The nanobody covered a broad face of the ribonuclease P protein component from Buchnera aphidicola, spanning helices, strands and loops, where hydrophobic side chains lay among lysines and arginines. All structures and outcomes here were predicted by computer, and none was measured experimentally.

Target sequence: MNKICLFFFTEEFRLSKAVHFNFVFTKPFRVKISEIILLGRYNSLKNSRIGISISKKNIKYAHERNRLKRVIRETFRVSKCRMIGIDFIIIVTKNAVKINSSIFREKLNRLWLNVFKKKIFYQ

Starting nanobody, the first lead: QVQLVESGGGLVQAGGSLRLSCAASGRTSSIVAMGWFRQAPGKEREFVAAIIWSGGDTYYADSVKGRFTISRDNAKNTVYLQMNSLKPEDTAVYYCAAILVDDDSGEVTDGDTYWGQGTQVTVSS

Structure prediction before any mutation:
């Protein structure tokens, strides 16, 4: 059984980055905190999809970028936002380098909850 | 509020090059991303390229990859689209677009993308 193929189809939008960005770009809802900018737009699917932007200019070291990506994906995967049909773009600011994974996770969990409450009650 | 002014359009022969500029003024410190879209007569507006303002990640439509390059000038709040190897099918009005976020409250807000008035690019065969 090829687990790698199944994982890529459910979790990764690498081949659709331009399409994903185009879709969200034209009419996003938005939320900003010091470490994270979240853009989102309703899609017509059951599942939500996520793209992550972390640049070398904001976060110099690759292991730190990978750490932040893991926390973003982990919190998204278990959040109620995973199944509300929203395409997300997560932009990480340079302020994220100054906080550890526990604090970053807490901020992300709060962010996901706020988005869920706001969008599910208005849909 | 941000104002976006495109320039650099014009008429060019197939195989030629043009460089578009988009200057942002107003609340430019809130810019998150800028990009270029184009619209040919009778067609829907389509994505061309975008750049994330912080850090500079770039995205391109498949139809322009390898021919077009988006870039920015930090000091001038300006984004550029270098268009090489132009084809007649690149003929369109090119629109600059921007997303702003200026509230650190953590509040979810709906909003619109800001658009320029467009600049005509015509590629003759």
């Amino acid at each position: 059984m090829n687990k790698i193929c199944l994982f890529f189809f459910t979790e990764e939008f690498r081949l659709s980055k331009a399409v994903h960005f185009n879709f969200v770009f034209t009419k996003p809802f938005r939320v900003k905190i010091s470490e994270i900018i979240l853009l989102g737009r309703y899609n017509s699917l059951k599942n939500s999809r996520i793209g992550i932007s972390i640049s070398k200019k904001n976060i110099k070291y690759a292991h730190e970028r990978n750490r932040l990506k893991r926390v973003i994906r982990e919190t998204f995967r278990v959040s109620k936002c995973r199944m509300i049909g929203i395409d997300f773009i997560i932009i990480v600011t340079k302020n994220a380098v100054k906080i550890n994974s526990s604090i970053f996770r807490e901020k992300l969990n709060r962010l996901w909850l706020n988005v869920f409450k706001k969008k599910i009650f208005y849909q | 509020q941000v104002q976006l002014v495109e320039s650099g359009g014009g008429l060019v022969q197939a195989g030629g090059s043009l460089r578009l500029s988009c200057a942002a003024s107003g609340r430019t410190s809130s810019i998150v991303a800028m990009g270029w879209f184009r619209q040919a007569p009778g067609k829907e507006r389509e994505f061309v390229a975008a750049i994330i303002w912080s850090g500079g990640d770039t995205y391109y439509a498949d139809s322009v990859k390898g021919r077009f390059t988006i870039s920015r000038d930090n000091a001038k709040n300006t984004v550029y689209l270098q268009m090489n190897s132009l084809k007649p099918e690149d003929t369109a009005v090119y629109y600059c677009a921007a997303i702003l976020v200026d509230d650190d409250s953590g509040e979810v807000t709906d909003g619109d993308t800001y658009w320029g008035q467009g600049t005509q690019v015509t590629v003759s065969s």

Numbering runs sequentially along each chain rather than by an antibody scheme. Nanobody residues are identified by position, while names such as F25 always belong to the target.

## Candidate 1

The substitutions, all in CDR2, were G to R at position 55, D to S at 57 and Y to D at 59. The glycine had grazed S55, K57 and N58, the aspartate hydrogen-bonded to S53, and the tyrosine rested on F21.

Predicted binding was greatly reduced. No reliable pose emerged, leaving the cause uncertain, although arginine near K57 may have been repelled.

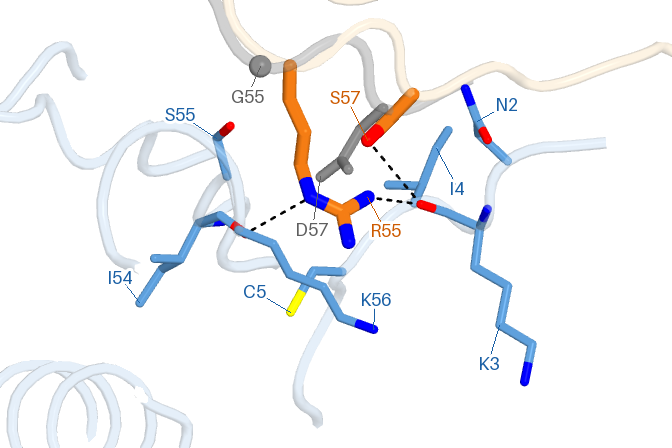
G to R at 55 and D to S at 57 near I54, S55 and K56, with old side chains gray, new ones orange and target residues blue. In every panel, a dashed line is a polar contact in that particular model; a bond that most other predictions lack is treated as absent in the text.

## Candidate 2

This candidate combined D to H at position 57, D to Q at 104 and V to W at 108. The aspartates had met S53 and K32 respectively, while the CDR3 valine nestled among F29, V31, N114, V115 and K118.

It ranked far worse, with no dependable placement. Tryptophan may have fitted the valine's site poorly, but was not tested alone.

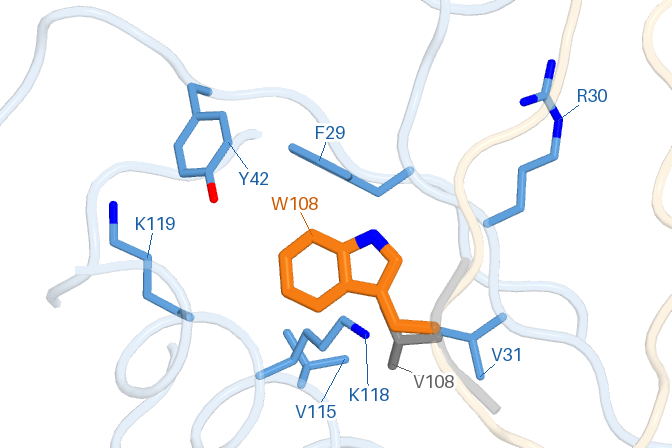
V to W at 108 beside F29, V31, V115 and K118.

## Candidate 3

CDR3 received A to Y at position 97, I to Y at 99 and V to D at 108. The alanine and isoleucine had both touched F25, and the valine lay against F29 and V31.

A large predicted loss followed, and the pose was uncertain. Crowding around F25 and burying a charge at 108 were both plausible causes.

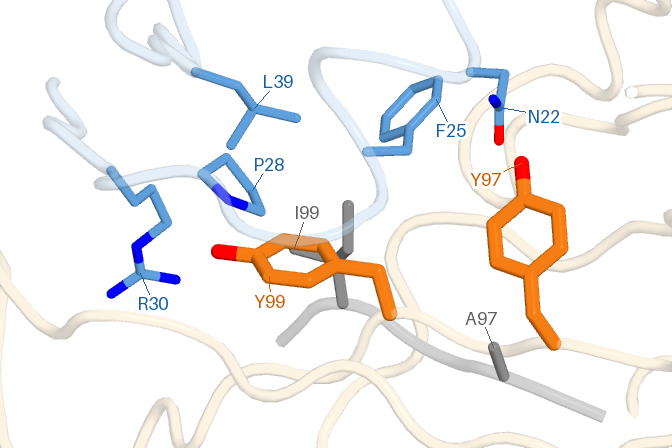
I to Y at 99 and A to Y at 97 near F25, P28 and L39.

## Candidate 4

Next came A to P at position 33, A to I at 97 and D to V at 110. Both alanines had bordered F25, and the aspartate formed a salt bridge with K119.

The candidate was far inferior by the score and could not be placed reliably. Valine could not supply the salt bridge, and proline may have distorted CDR1.

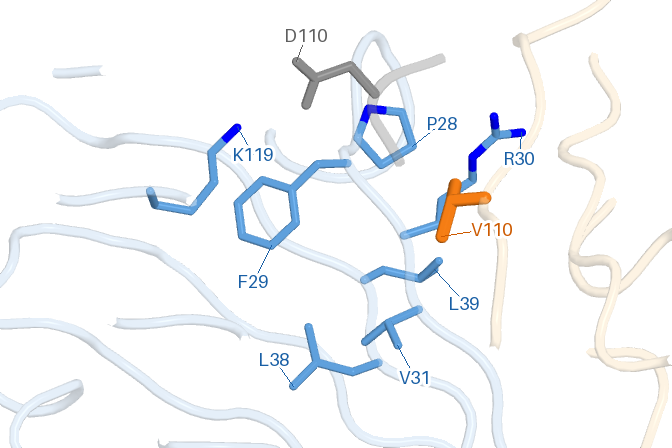
D to V at 110, overlaid on the lead's pose, near R30 and K119.

## Candidate 5

Aromatics entered CDR3 through I to F at position 99, V to W at 101 and G to F at 106. The isoleucine had contacted F25, P28 and L39, the valine R30 and K32, and the glycine paired with the K32 backbone.

The modelled interaction got much weaker. Without a trustworthy pose, excess bulk remained only a guess.

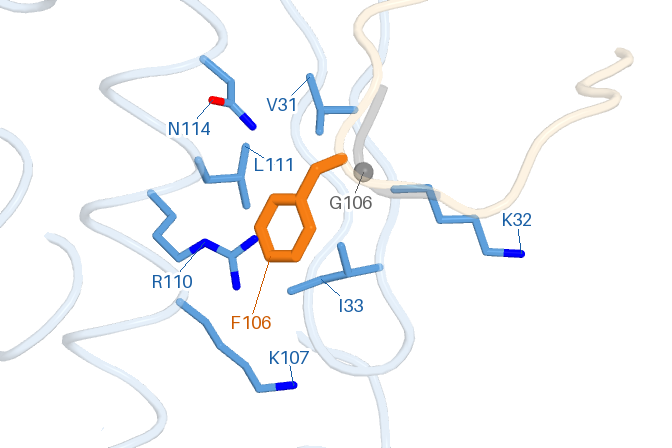
G to F at 106 near K32, I33, R110 and L111.

## Candidate 6

The changes were S to N at position 54, Y to M at 59 and V to W at 101. The old residues had hydrogen-bonded to N58, leaned on F21, and touched R30 and K32, respectively.

This ranked far worse. Those contacts survived and tryptophan added V31, while position 32 lost I37. The contacts did little to explain so large a drop.

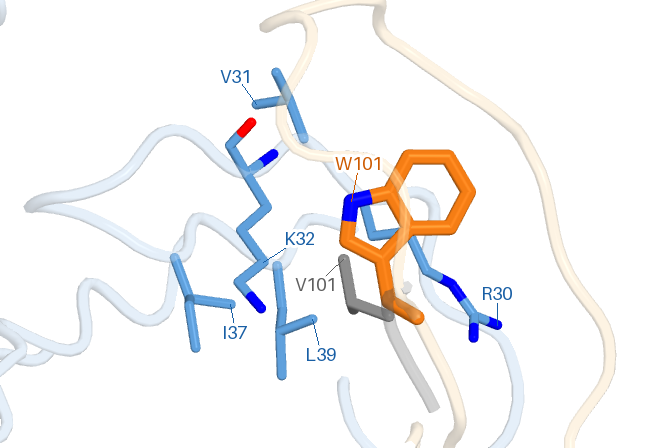
V to W at 101 beside R30, V31 and K32.

## Candidate 7

Here the substitutions were S to L at position 54, G to N at 106 and G to S at 111. The serine had bonded to N58 and glycine 106 to the K32 backbone, while glycine 111 skimmed K27, P28 and R30.

Predicted binding was reduced. Leucine reached I91 and T93, asparagine met I33 and N114, and serine paired with the P28 backbone. These apparently did not offset the lost hydrogen bonds to N58, K32 and, from position 100, R30.

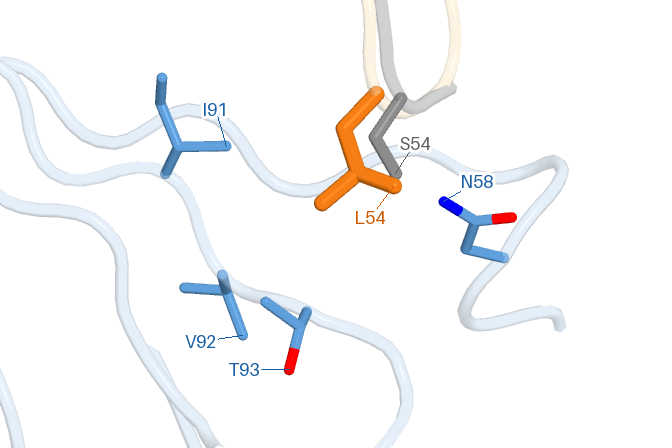
S to L at 54 near N58, I91 and T93.

## Candidate 8

CDR2 took S to T at position 54, D to Y at 57 and Y to G at 59, replacing residues that had engaged N58, S53 and F21 respectively.

The result was a predicted loss. Threonine's backbone bonded to S55 and the new tyrosine lay against F21 and S53, but glycine hardly reached F21. Losing the hydrogen bonds to N58 and S53 probably contributed.

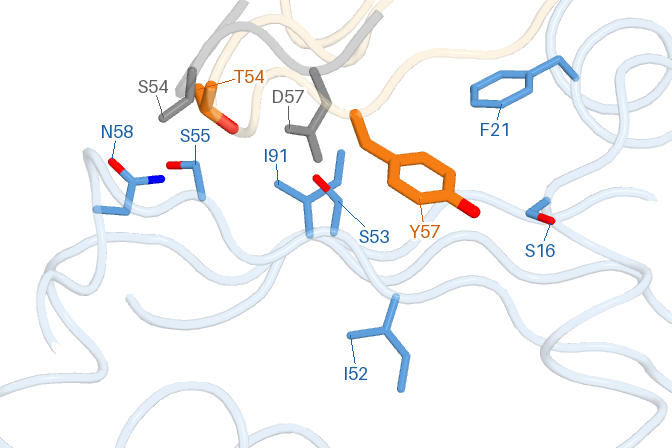
D to Y at 57 and S to T at 54 near F21, S53, S55 and N58.

## Candidate 9

Three acids were replaced: D to H at position 57, D to Q at 103 and D to W at 110. They had bonded to S53, brushed K32, and held R30 and K119, respectively.

By the score, this was far inferior. Histidine kept the S53 bond and glutamine remained peripheral, but tryptophan traded R30 and K119 for F29 and Y42. Shedding negative charge probably suited this basic target poorly.

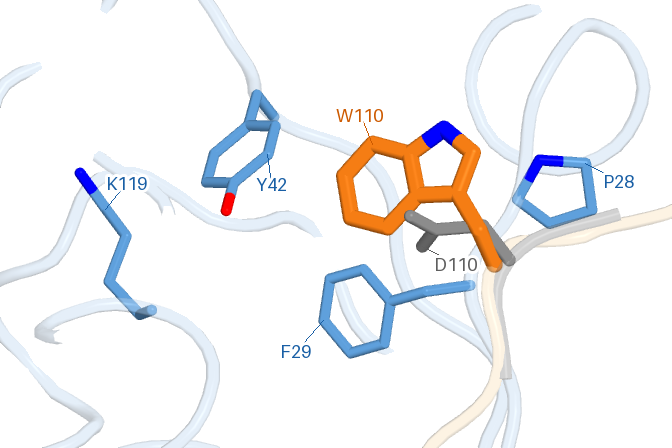
D to W at 110 near F29, Y42 and K119.

## Candidate 10

This candidate carried L to D at position 100, G to Y at 106 and T to I at 109. The leucine and threonine had hydrogen-bonded to R30, and the glycine to K32.

Predicted binding improved, and it became the current lead. Aspartate added a salt bridge to R30, isoleucine preserved the backbone pairing there, and tyrosine settled against I33, R110 and L111. Position 105 took over the K32 backbone bond. Charge pairing and broader packing probably helped, though neither was isolated.

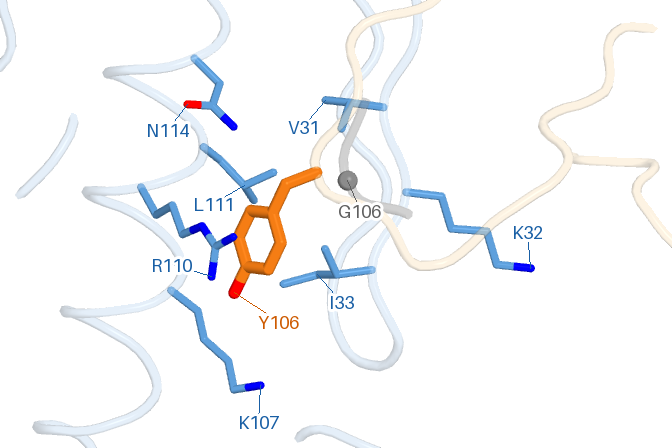
G to Y at 106 beside I33, R110, L111 and N114.

## Candidate 11

The current lead received A to L at position 33, D to N at 57 and Y to I at 59. The outgoing residues had rested on F25, S55 and F21 respectively.

The modelled interaction got stronger, so all three were carried forward. Leucine stayed on F25, asparagine restored an S53 hydrogen bond absent from the preceding lead, and isoleucine spread across K17, A18 and F21. Aliphatic side chains may have fitted this hydrophobic helix face more closely.

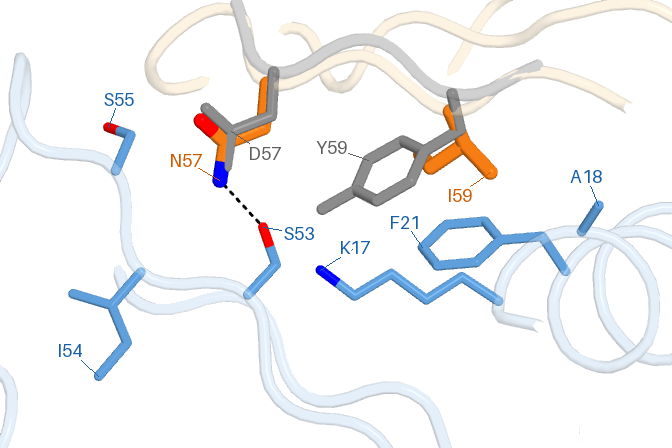
Y to I at 59 and D to N at 57 near A18, F21, S53 and S55.

## Candidate 12

The substitutions were L to P at position 33, Y to F at 106 and V to T at 108. Leucine had touched F25, tyrosine I33, R110, L111 and N114, and valine the site between F29 and V115.

The ranking was much worse. Proline still met F25, but phenylalanine lost the N114 bond and threonine lost N114 and V115. Position 100's salt bridge and position 54's bond to N58 also vanished, suggesting a disturbance across the interface.

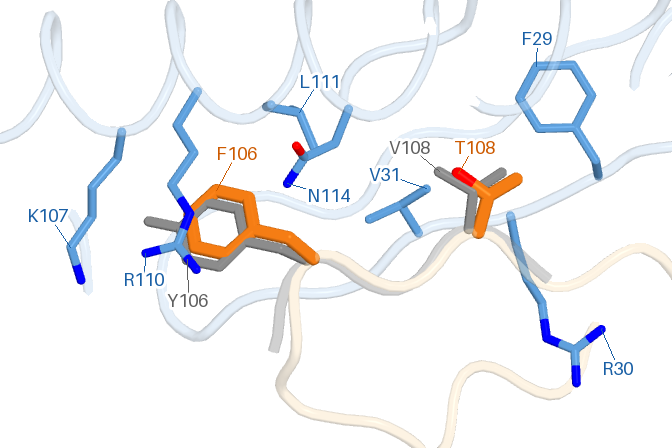
V to T at 108 and Y to F at 106 near F29, V31, R110 and N114.

## Candidate 13

CDR3 took S to D at position 105, E to S at 107 and V to Y at 108. The serine had lightly touched K32 and I33, the glutamate R30 and V31, while valine occupied the site between F29 and V115.

A predicted gain made this the current lead. Aspartate formed a salt bridge with K32, and the new serine stayed marginal. Tyrosine kept the packing, reached K119 and hydrogen-bonded to N114 and the V115 backbone. A ring with a polar tip may have suited this site better than the tryptophan, aspartate or threonine tried earlier.

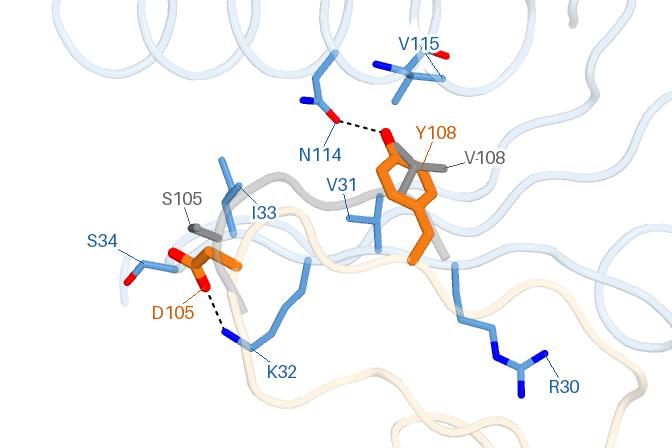
V to Y at 108 and S to D at 105 near V31, K32, N114 and V115.

## Candidate 14

This set comprised V to L at position 32, I to Y at 52 and T to V at 113. Valine had contacted I37 and isoleucine I91, while threonine hydrogen-bonded to the backbone of F25 and T26.

It ranked worse. Leucine added L39 and I91, and tyrosine added F21 and S53, but the new valine merely touched P28. Losing threonine's hydroxyl may have outweighed the extra packing.

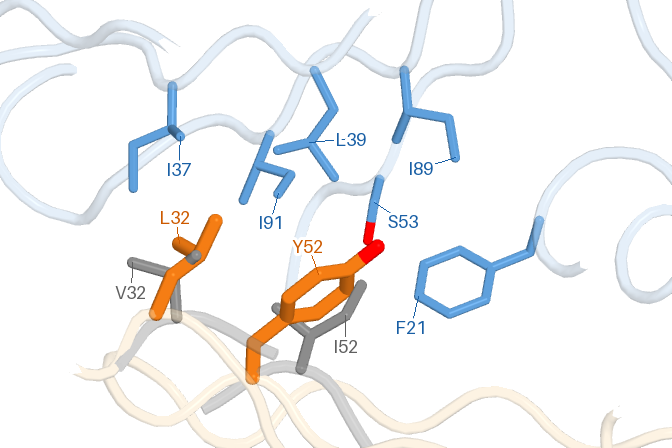
I to Y at 52 and V to L at 32 near F21, I37, L39 and I91.

## Candidate 15

The changes were N to Y at position 57, D to Q at 102 and T to Q at 113. Asparagine had bonded to S53, aspartate grazed K32, and threonine held the F25 and T26 backbone.

Predicted binding was sharply reduced. Tyrosine only brushed S53, glutamine 102 stayed peripheral, and glutamine 113 bonded to the K27 backbone instead. The salt bridge at 105 and the N114 bond at 108 disappeared, suggesting that CDR3 had shifted.

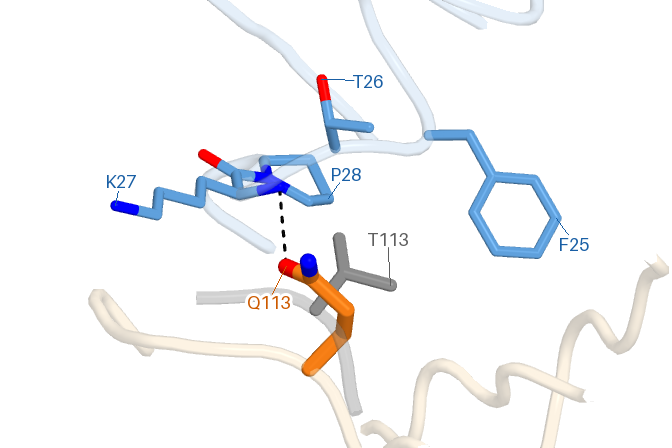
T to Q at 113 beside F25, T26, K27 and P28.

## What the predictions favored

Candidate 13, which also carried the substitutions of candidates 10 and 11, was best overall. It was far superior to the start by the score and had a confidently modelled interface.

Its sequence: QVQLVESGGGLVQAGGSLRLSCAASGRTSSIVLMGWFRQAPGKEREFVAAIIWSGGNTIYADSVKGRFTISRDNAKNTVYLQMNSLKPEDTAVYYCAAIDVDDDDYSYIDGDTYWGQGTQVTVSS

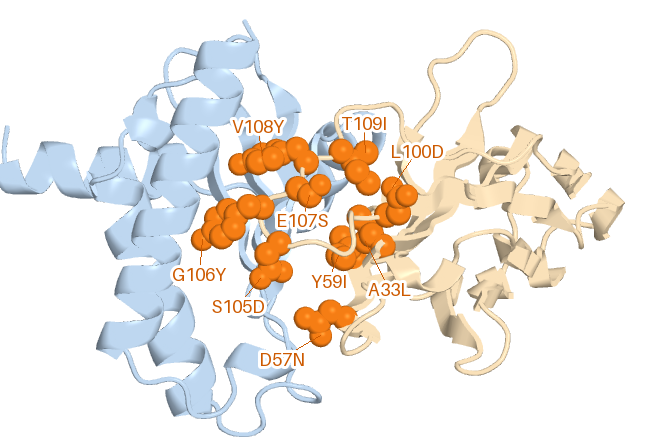
The final complex, with the target pale blue, the nanobody pale orange and side chains differing from the start as orange spheres.

Because substitutions came in groups, individual preferences remained inferences. The predictions favored hydrophobic cover for F21 and F25, from L at 33, A at 50 and 97, I at 59 and 99, and framework F at 37 and 47. They favored CDR3 backbone pairing with R30 and K32, supported by aspartates at 100, 105 and 110 facing R30, K32 and K119. Tyrosines suited 106, against I33 and L111, and 108, between F29 and V115. Small polar residues at 54, 57 and 113 supplied hydrogen bonds to N58, S53 and the F25 and T26 backbone.

The predictions argued against candidates with proline at 33, bulkier residues at 97, 99 or 101, tryptophan, aspartate or threonine at 108, or no acid at 110, and against trading established hydrogen bonds for extra packing.